# Mutating a nanobody against a Malus baccata LEA-2 protein

The target is a late embryogenesis abundant protein from Malus baccata that contains an LEA-2 subgroup domain.

Target sequence: MDVQFGVKNTNFGHFKYGDGIVEFDYRGTKIGQTNVYEAHARALSTKKVDTSLYLSSNELKGNSQLASDISSGIILVTSTSRLEGKIHLIKVIEKRSAQLNCTMEIVLATQSVQNIVCK

Starting nanobody (VHH) sequence: EVQLVESGGGLVQPGGSLRLSCAASGRTSSIYNMAWFRQAPGQEREFVAGIRWSDGSTLYADSVRGRFTNSRDNSKNTLYLQMNSLRAEDTAVYYCAAAGEGGIVLVFGDDDSAYWGQGTLVTVSS

Predicted complex (target, then binder):
Amino acid sequence: MDVQFGVKNTNFGHFKYGDGIVEFDYRGTKIGQTNVYEAHARALSTKKVDTSLYLSSNELKGNSQLASDISSGIILVTSTSRLEGKIHLIKVIEKRSAQLNCTMEIVLATQSVQNIVCK
Amino acid sequence: EVQLVESGGGLVQPGGSLRLSCAASGRTSSIYNMAWFRQAPGQEREFVAGIRWSDGSTLYADSVRGRFTNSRDNSKNTLYLQMNSLRAEDTAVYYCAAAGEGGIVLVFGDDDSAYWGQGTLVTVSS
């Protein structure tokens, strides 16, 4: 399934970040990850990052909670990431990191994401 | 939501002055930073001047330092840009931007990092 996240930059300088990953967990079990490639988020802008999420049920084989979630039609997934980069403002460079920690519902019938809650 | 309305652009001769205004309305209590950007034809939008709303501290691009002054009126939620000693290379559409409490955040979905005005054209020509 395709997902989009954003690197939101509310600084006056642009944020240049390196390669990273976004991990996806189901109830503490890693079920997938995707790459985030180096790029930059311009000052006062959000850099949209389009990525493909592949979730593997093989890690969950025999999981009774998964059977219950499938019959309800909704699977809760946690997404986490940490990106490292630098804010470039005129002649000043500041090191910064950005973190993602969100829980979301995957609706099986539509293969879509809803009710995203981030920390 | 925050709405930004720029004004004060126009035609001016080299060496002249203009004062730009950007009035903010709506959920203005969410504004932590405001800035001016400009975009000349065929160029990328560039930072001109910024102000932190909480303490009034300002920052200027090197190309405008000493010629432009950023200031604010808290009672009117208005940002001003006083432009002196204008040059032909200052010709651009000037945009006002406002942003909430800052940093770098990873988000899902559509989440605007800043509110932008419609722009006001400044032309410096003899």

Residues are numbered sequentially along each chain, rather than by an antibody scheme. All structures and outcomes here are computed, and none has been checked by experiment.

## The site

The binder's CDR3 lies alongside a target strand, pairing backbones with target Gln4, Gly6, Lys8 and the loop residue Thr10. Binder Ile104, Leu106 and Phe108 reach into a largely hydrophobic surface beside it. Binder Asp111 forms a salt bridge with target Lys8, and binder Ser113 hydrogen-bonds to target Ser45 and Thr46. CDR1 and framework residues surround target Phe12.

Each trial is compared with the parent, the best design up to that point.

## Trial 1: Ile104 to Asp, Ser113 to Val

Mutating binder Ile104 to Asp and Ser113 to Val gives a far poorer predicted binder, so the parent stays. Ile104 rests against target Asn9, Phe15, Ile87 and Ala98, where a charge is probably costly, and valine lacks the hydrogen-bonding hydroxyl of Ser113. The variant cannot be placed reliably, and either mutation could be responsible.

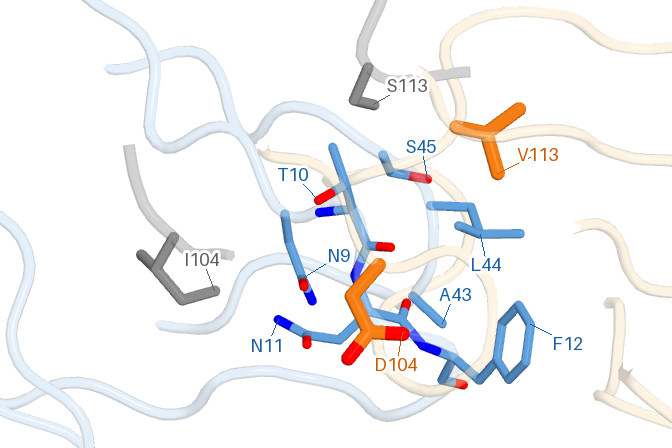
Ile104 to Asp and Ser113 to Val, overlaid on the parent's pose near target Asn9 and Leu44, with old side chains gray, new ones orange and target residues blue. These views use one predicted model apiece and draw its polar contacts as dashes; the text counts only contacts that most of the models share.

## Trial 2: Ile104 to Asp, Ser113 to Tyr

With Ile104 to Asp and Ser113 to Tyr, predicted affinity is again far lower, and the pair is dropped. No dependable binding geometry emerges. Asp104 is the shared suspect, but both variants also remove the serine.

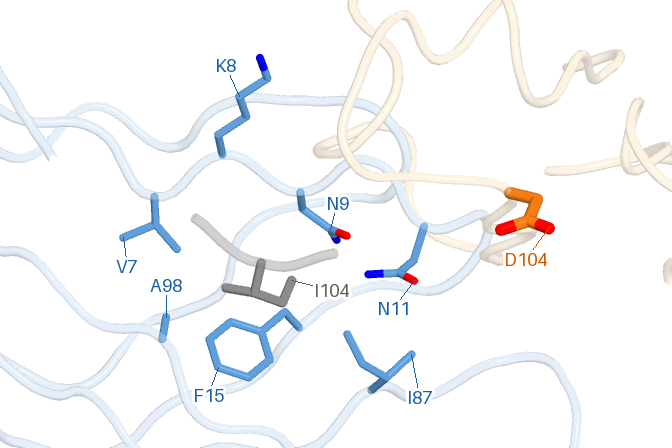
Ile104 to Asp, overlaid on the parent's pose beside target Phe15, Ile87 and Ala98.

## Trial 3: Ser113 to Tyr

Ser113 to Tyr alone scores below the parent and is discarded. Its placement is uncertain, but a bulky ring probably cannot fit where serine meets target Leu44, Ser45 and Thr46. The loss is smaller than in trial 2, suggesting that Asp104 adds its own penalty.

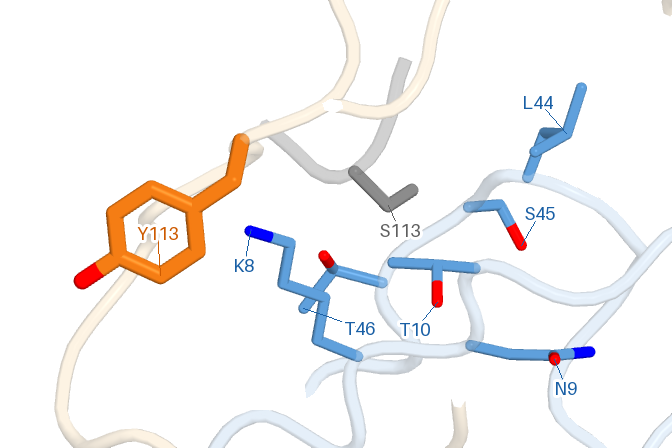
Ser113 to Tyr near target Lys8, Leu44, Ser45 and Thr46.

## Trial 4: Ile51 to Leu, Ile104 to Leu

Ile51 to Leu with Ile104 to Leu leaves predicted affinity about unchanged, and neither is kept. Binder position 51 only grazes target Phe12 in either form. Leu104 retains the isoleucine's partners and adds target Arg96 and Ser97, so this patch appears to accept either aliphatic shape.

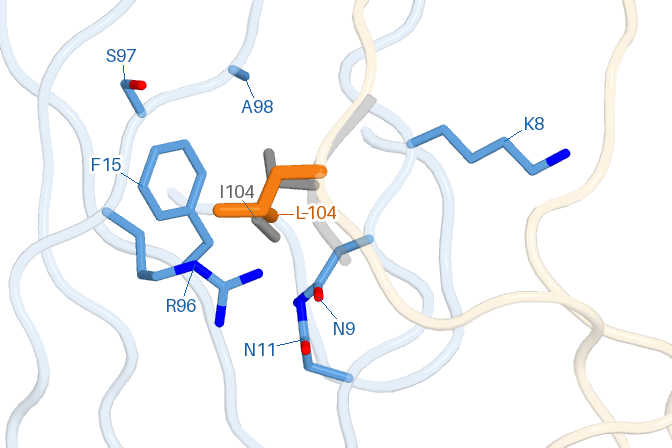
Ile104 to Leu among target Asn9, Phe15, Arg96, Ser97 and Ala98.

## Trial 5: Phe108 to Glu

Phe108 to Glu scores about level with the parent, which stays. The ring contacts target Phe5, Ser79, Leu100, Cys102, Met104 and Ile116, whereas glutamate keeps only Ile116. Binder Phe47 gains target Ile90 and binder Val107 gains target Lys8, but the contacts do not readily explain why so much packing is dispensable.

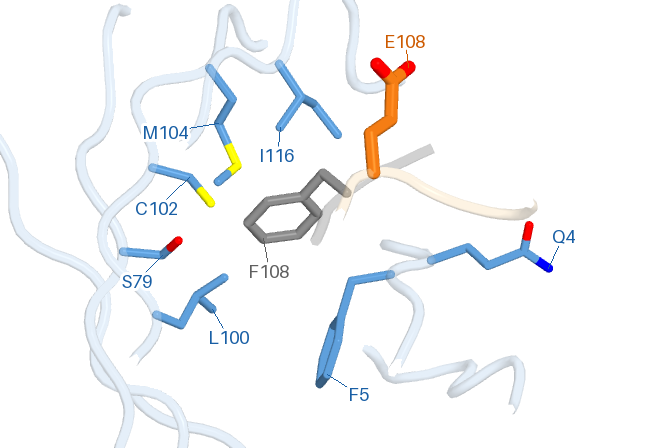
Phe108 to Glu near target Phe5, Leu100, Met104 and Ile116.

## Trial 6: Phe108 to Asn

Changing Phe108 to Asn makes little difference to predicted binding, and phenylalanine remains. Like glutamate, asparagine reaches only target Ile116. A residue with many neighbors is therefore not necessarily one the predicted interface depends on.

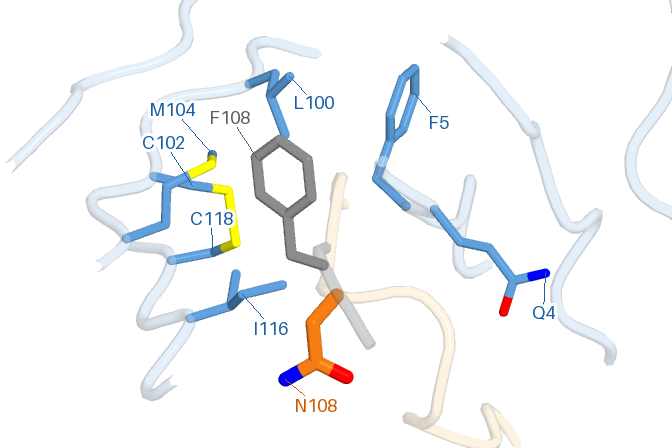
Phe108 to Asn near target Phe5, Met104 and Ile116.

## Trial 7: Ala99 to Gly, Asp111 to Gly

The variant carrying Ala99 to Gly and Asp111 to Gly is predicted to bind more weakly and is set aside. In the parent, Ala99 lightly brushes target Thr10 and Leu44, while Asp111 pairs with target Lys8. Losing that charge or loosening CDR3 with glycines could each hurt, and the modelled complex is too uncertain to decide.

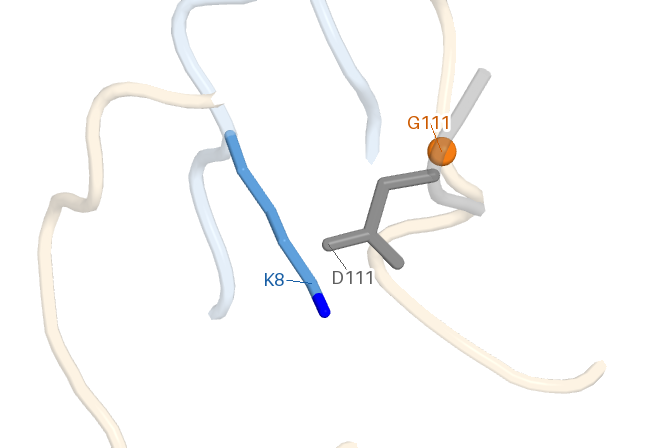
Asp111 to Gly beside target Lys8.

## Trial 8: Leu59 to Ile

Leu59 to Ile yields a comparable predicted binder and is not adopted. Both isomers lie against target Leu89 and Ile90 from CDR2, consistent with a hydrophobic contact that is indifferent to branching.

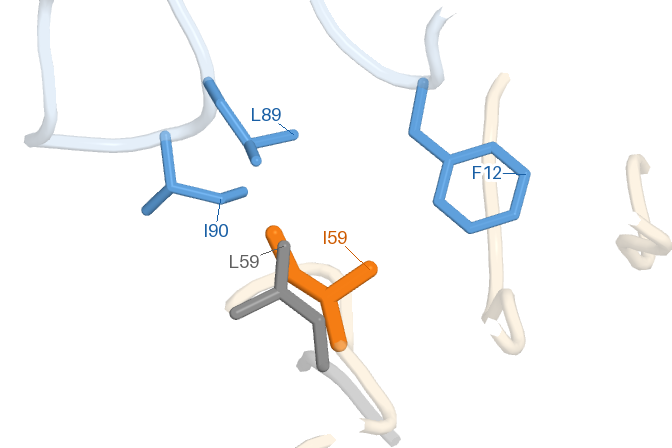
Leu59 to Ile near target Phe12, Leu89 and Ile90.

## Trial 9: Val107 to Ile

After Val107 to Ile, predicted affinity is higher, and the variant becomes the parent. Isoleucine preserves the packing and backbone hydrogen bond with target Gly6. Binder Gly109 gains a backbone bond to that same glycine and binder Phe47 meets target Ile90, though binder Asp111 loses packing against target Lys8. A larger side chain that still favors strands may better cover Gly6 and steady the pairing.

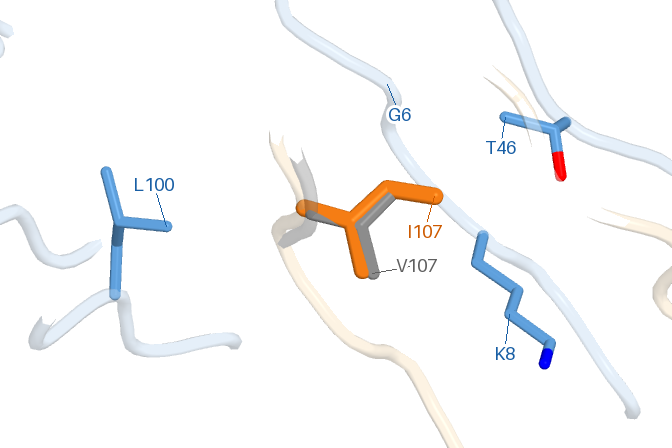
Val107 to Ile near target Gly6, Lys8 and Thr46.

## Trial 10: Gly103 to Pro, Gly109 to Thr

Together, Gly103 to Pro and Gly109 to Thr score far below the new parent and are rejected. Both glycines bond through their backbones, Gly103 to target Thr10 and Asn11, and Gly109 to target Gln4 and Gly6. Proline removes an amide hydrogen and threonine adds bulk, so either might disrupt the pairing, although no trustworthy structure shows how.

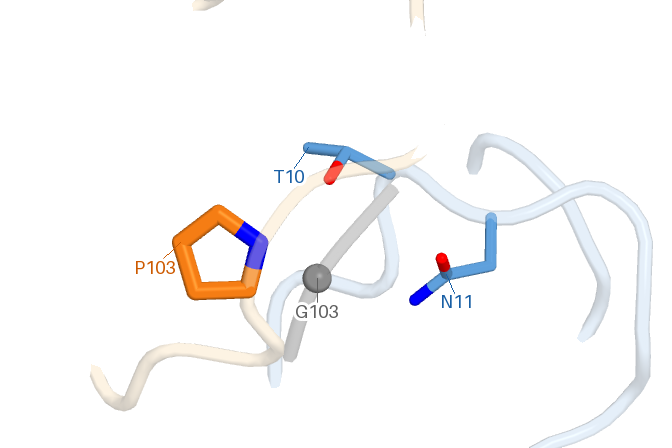
Gly103 to Pro beside target Thr10 and Asn11.

## Trial 11: Arg52 to Tyr

Predicted affinity holds steady with Arg52 to Tyr, so the parent is retained. The arginine has no consistent target partner, while tyrosine leans on target Phe12. An added aromatic contact need not bring a net gain.

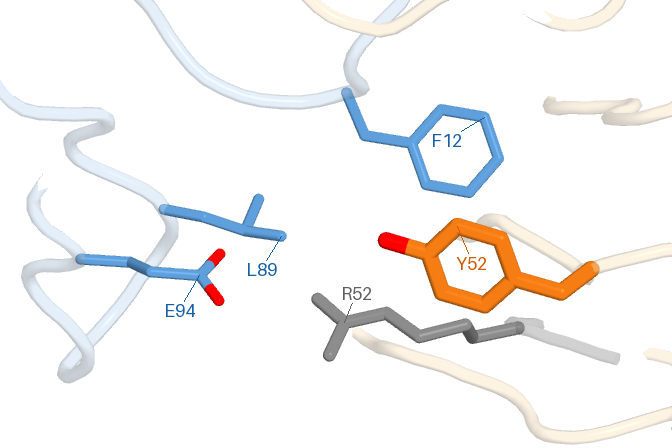
Arg52 to Tyr near target Phe12, Leu89 and Glu94.

## Trial 12: Asn33 to Pro, Leu106 to Val

Combining Asn33 to Pro with Leu106 to Val produces a better predicted binder, and both carry forward. Pro33 still touches target Phe12, now joined by binder Phe37. Val106 gives up target Val7 but keeps Leu83, Ala98, Gln99 and Leu100, adding a backbone hydrogen bond with Gln99. Proline may stiffen CDR1 and valine may suit the extended CDR3, but their effects are not separated.

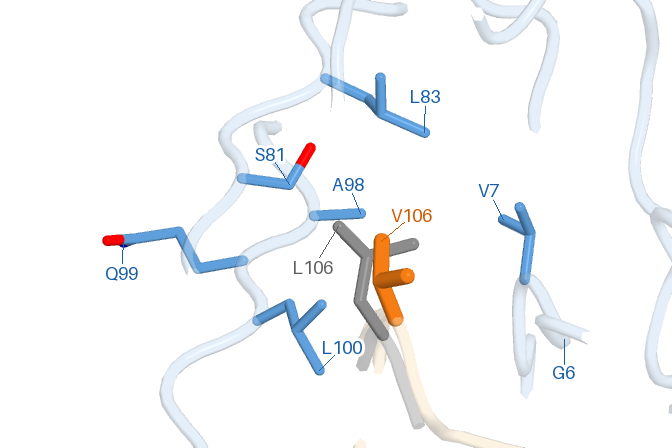
Leu106 to Val among target Val7, Leu83, Gln99 and Leu100.

## Trial 13: Trp53 to Val, Gly100 to Phe

With Trp53 to Val and Gly100 to Phe, the nanobody is predicted to bind more tightly and becomes the parent. Trp53 only skims target Asn11 and Arg96, and valine makes no lasting contact. Binder position 100 goes from grazing target Thr10 to hydrogen-bonding it through the backbone. Binder Ser113 gains target Asn9 and Thr10, while binder Asp62 loses its salt bridge to target Lys91. CDR3 may be better seated, though neither mutation can be credited alone.

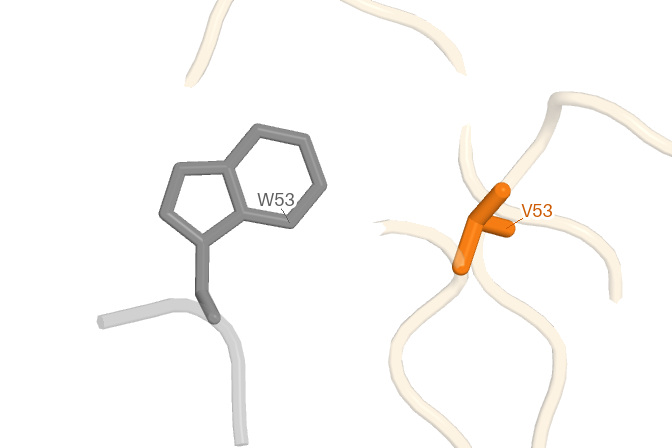
Trp53 to Val, with the old binder overlaid on the new pose and no target residue close enough to draw.

## Trial 14: Phe108 to Tyr

Phe108 to Tyr roughly ties with the parent and is not carried forward. Tyrosine keeps most of the ring's packing, loses target Phe24 and hydrogen-bonds to target Ser79. As with glutamate and asparagine, the position appears permissive.

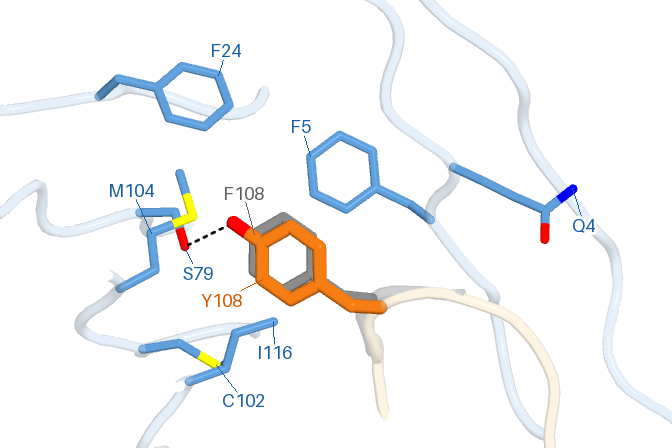
Phe108 to Tyr near target Phe5, Phe24 and Ser79.

## Trial 15: Ala99 to Gly, Phe100 to Gln

Ala99 to Gly plus Phe100 to Gln gives far lower predicted affinity, so the parent stands. Binder Ala99 now sits against target Phe12, which glycine hardly reaches. Binder Gln100 keeps the backbone bond to target Thr10 and adds packing there. These modest changes do not explain so large a loss. Gly99 also appears in trial 7 and may loosen the loop, but it is never tested alone.

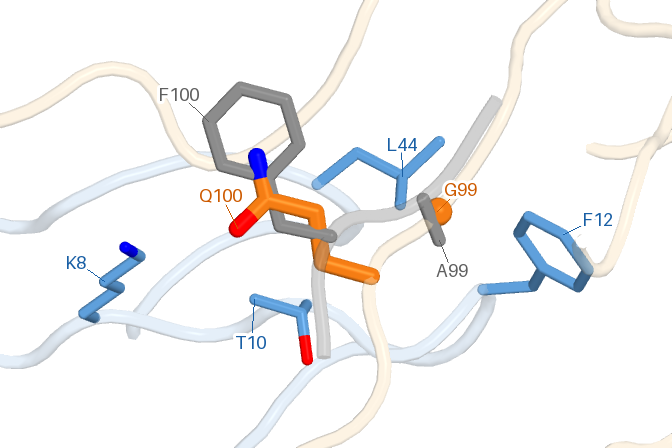
Ala99 to Gly and Phe100 to Gln near target Thr10, Phe12 and Leu44.

## The resulting design

The best design comes from trial 13 and carries Asn33 to Pro, Trp53 to Val, Gly100 to Phe, Leu106 to Val and Val107 to Ile. It scores far above the starting nanobody, with a confidently modelled interface.

Final sequence: EVQLVESGGGLVQPGGSLRLSCAASGRTSSIYPMAWFRQAPGQEREFVAGIRVSDGSTLYADSVRGRFTNSRDNSKNTLYLQMNSLRAEDTAVYYCAAAFEGGIVVIFGDDDSAYWGQGTLVTVSS

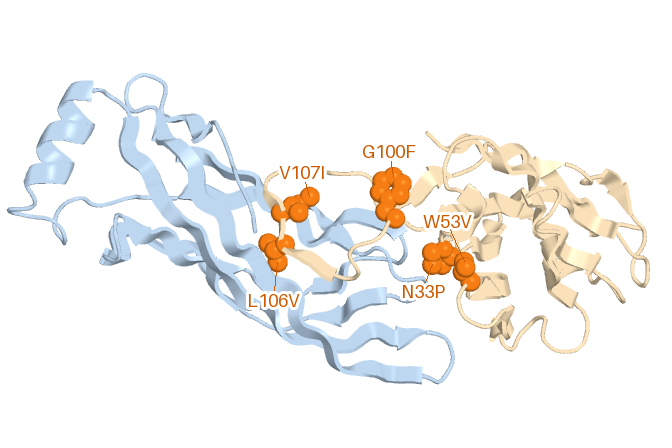
The whole final complex, with the target pale blue, the binder pale orange and the mutated side chains as orange spheres.

## What this target wants from a binder

The predictions favor a CDR3 whose residues 103 to 109 pair with the target backbone from Gln4 to Thr10. Aliphatic side chains suit this stretch: Ile or Leu at binder position 104, Ile at 107, and Val at 106, tested together with Pro33. Around target Phe12, the favored design places nonpolar Pro33, Ala35, Phe37, Phe47 and Ala99. It also keeps acidic Asp111 opposite target Lys8 and small, polar Ser113 beside target Ser45. Binder Val53 and Phe100 are favored as a pair.

Binder position 108 tolerates varied chemistry, and the substitutions at 51, 52 and 59 offer no predicted gain. The predictions disfavor Asp at 104 and bulky Tyr at 113. On the evidence of paired mutations, they also argue against replacing Gly103 and Gly109 with Pro and Thr, or introducing Gly99 alongside Gly111 or Gln100.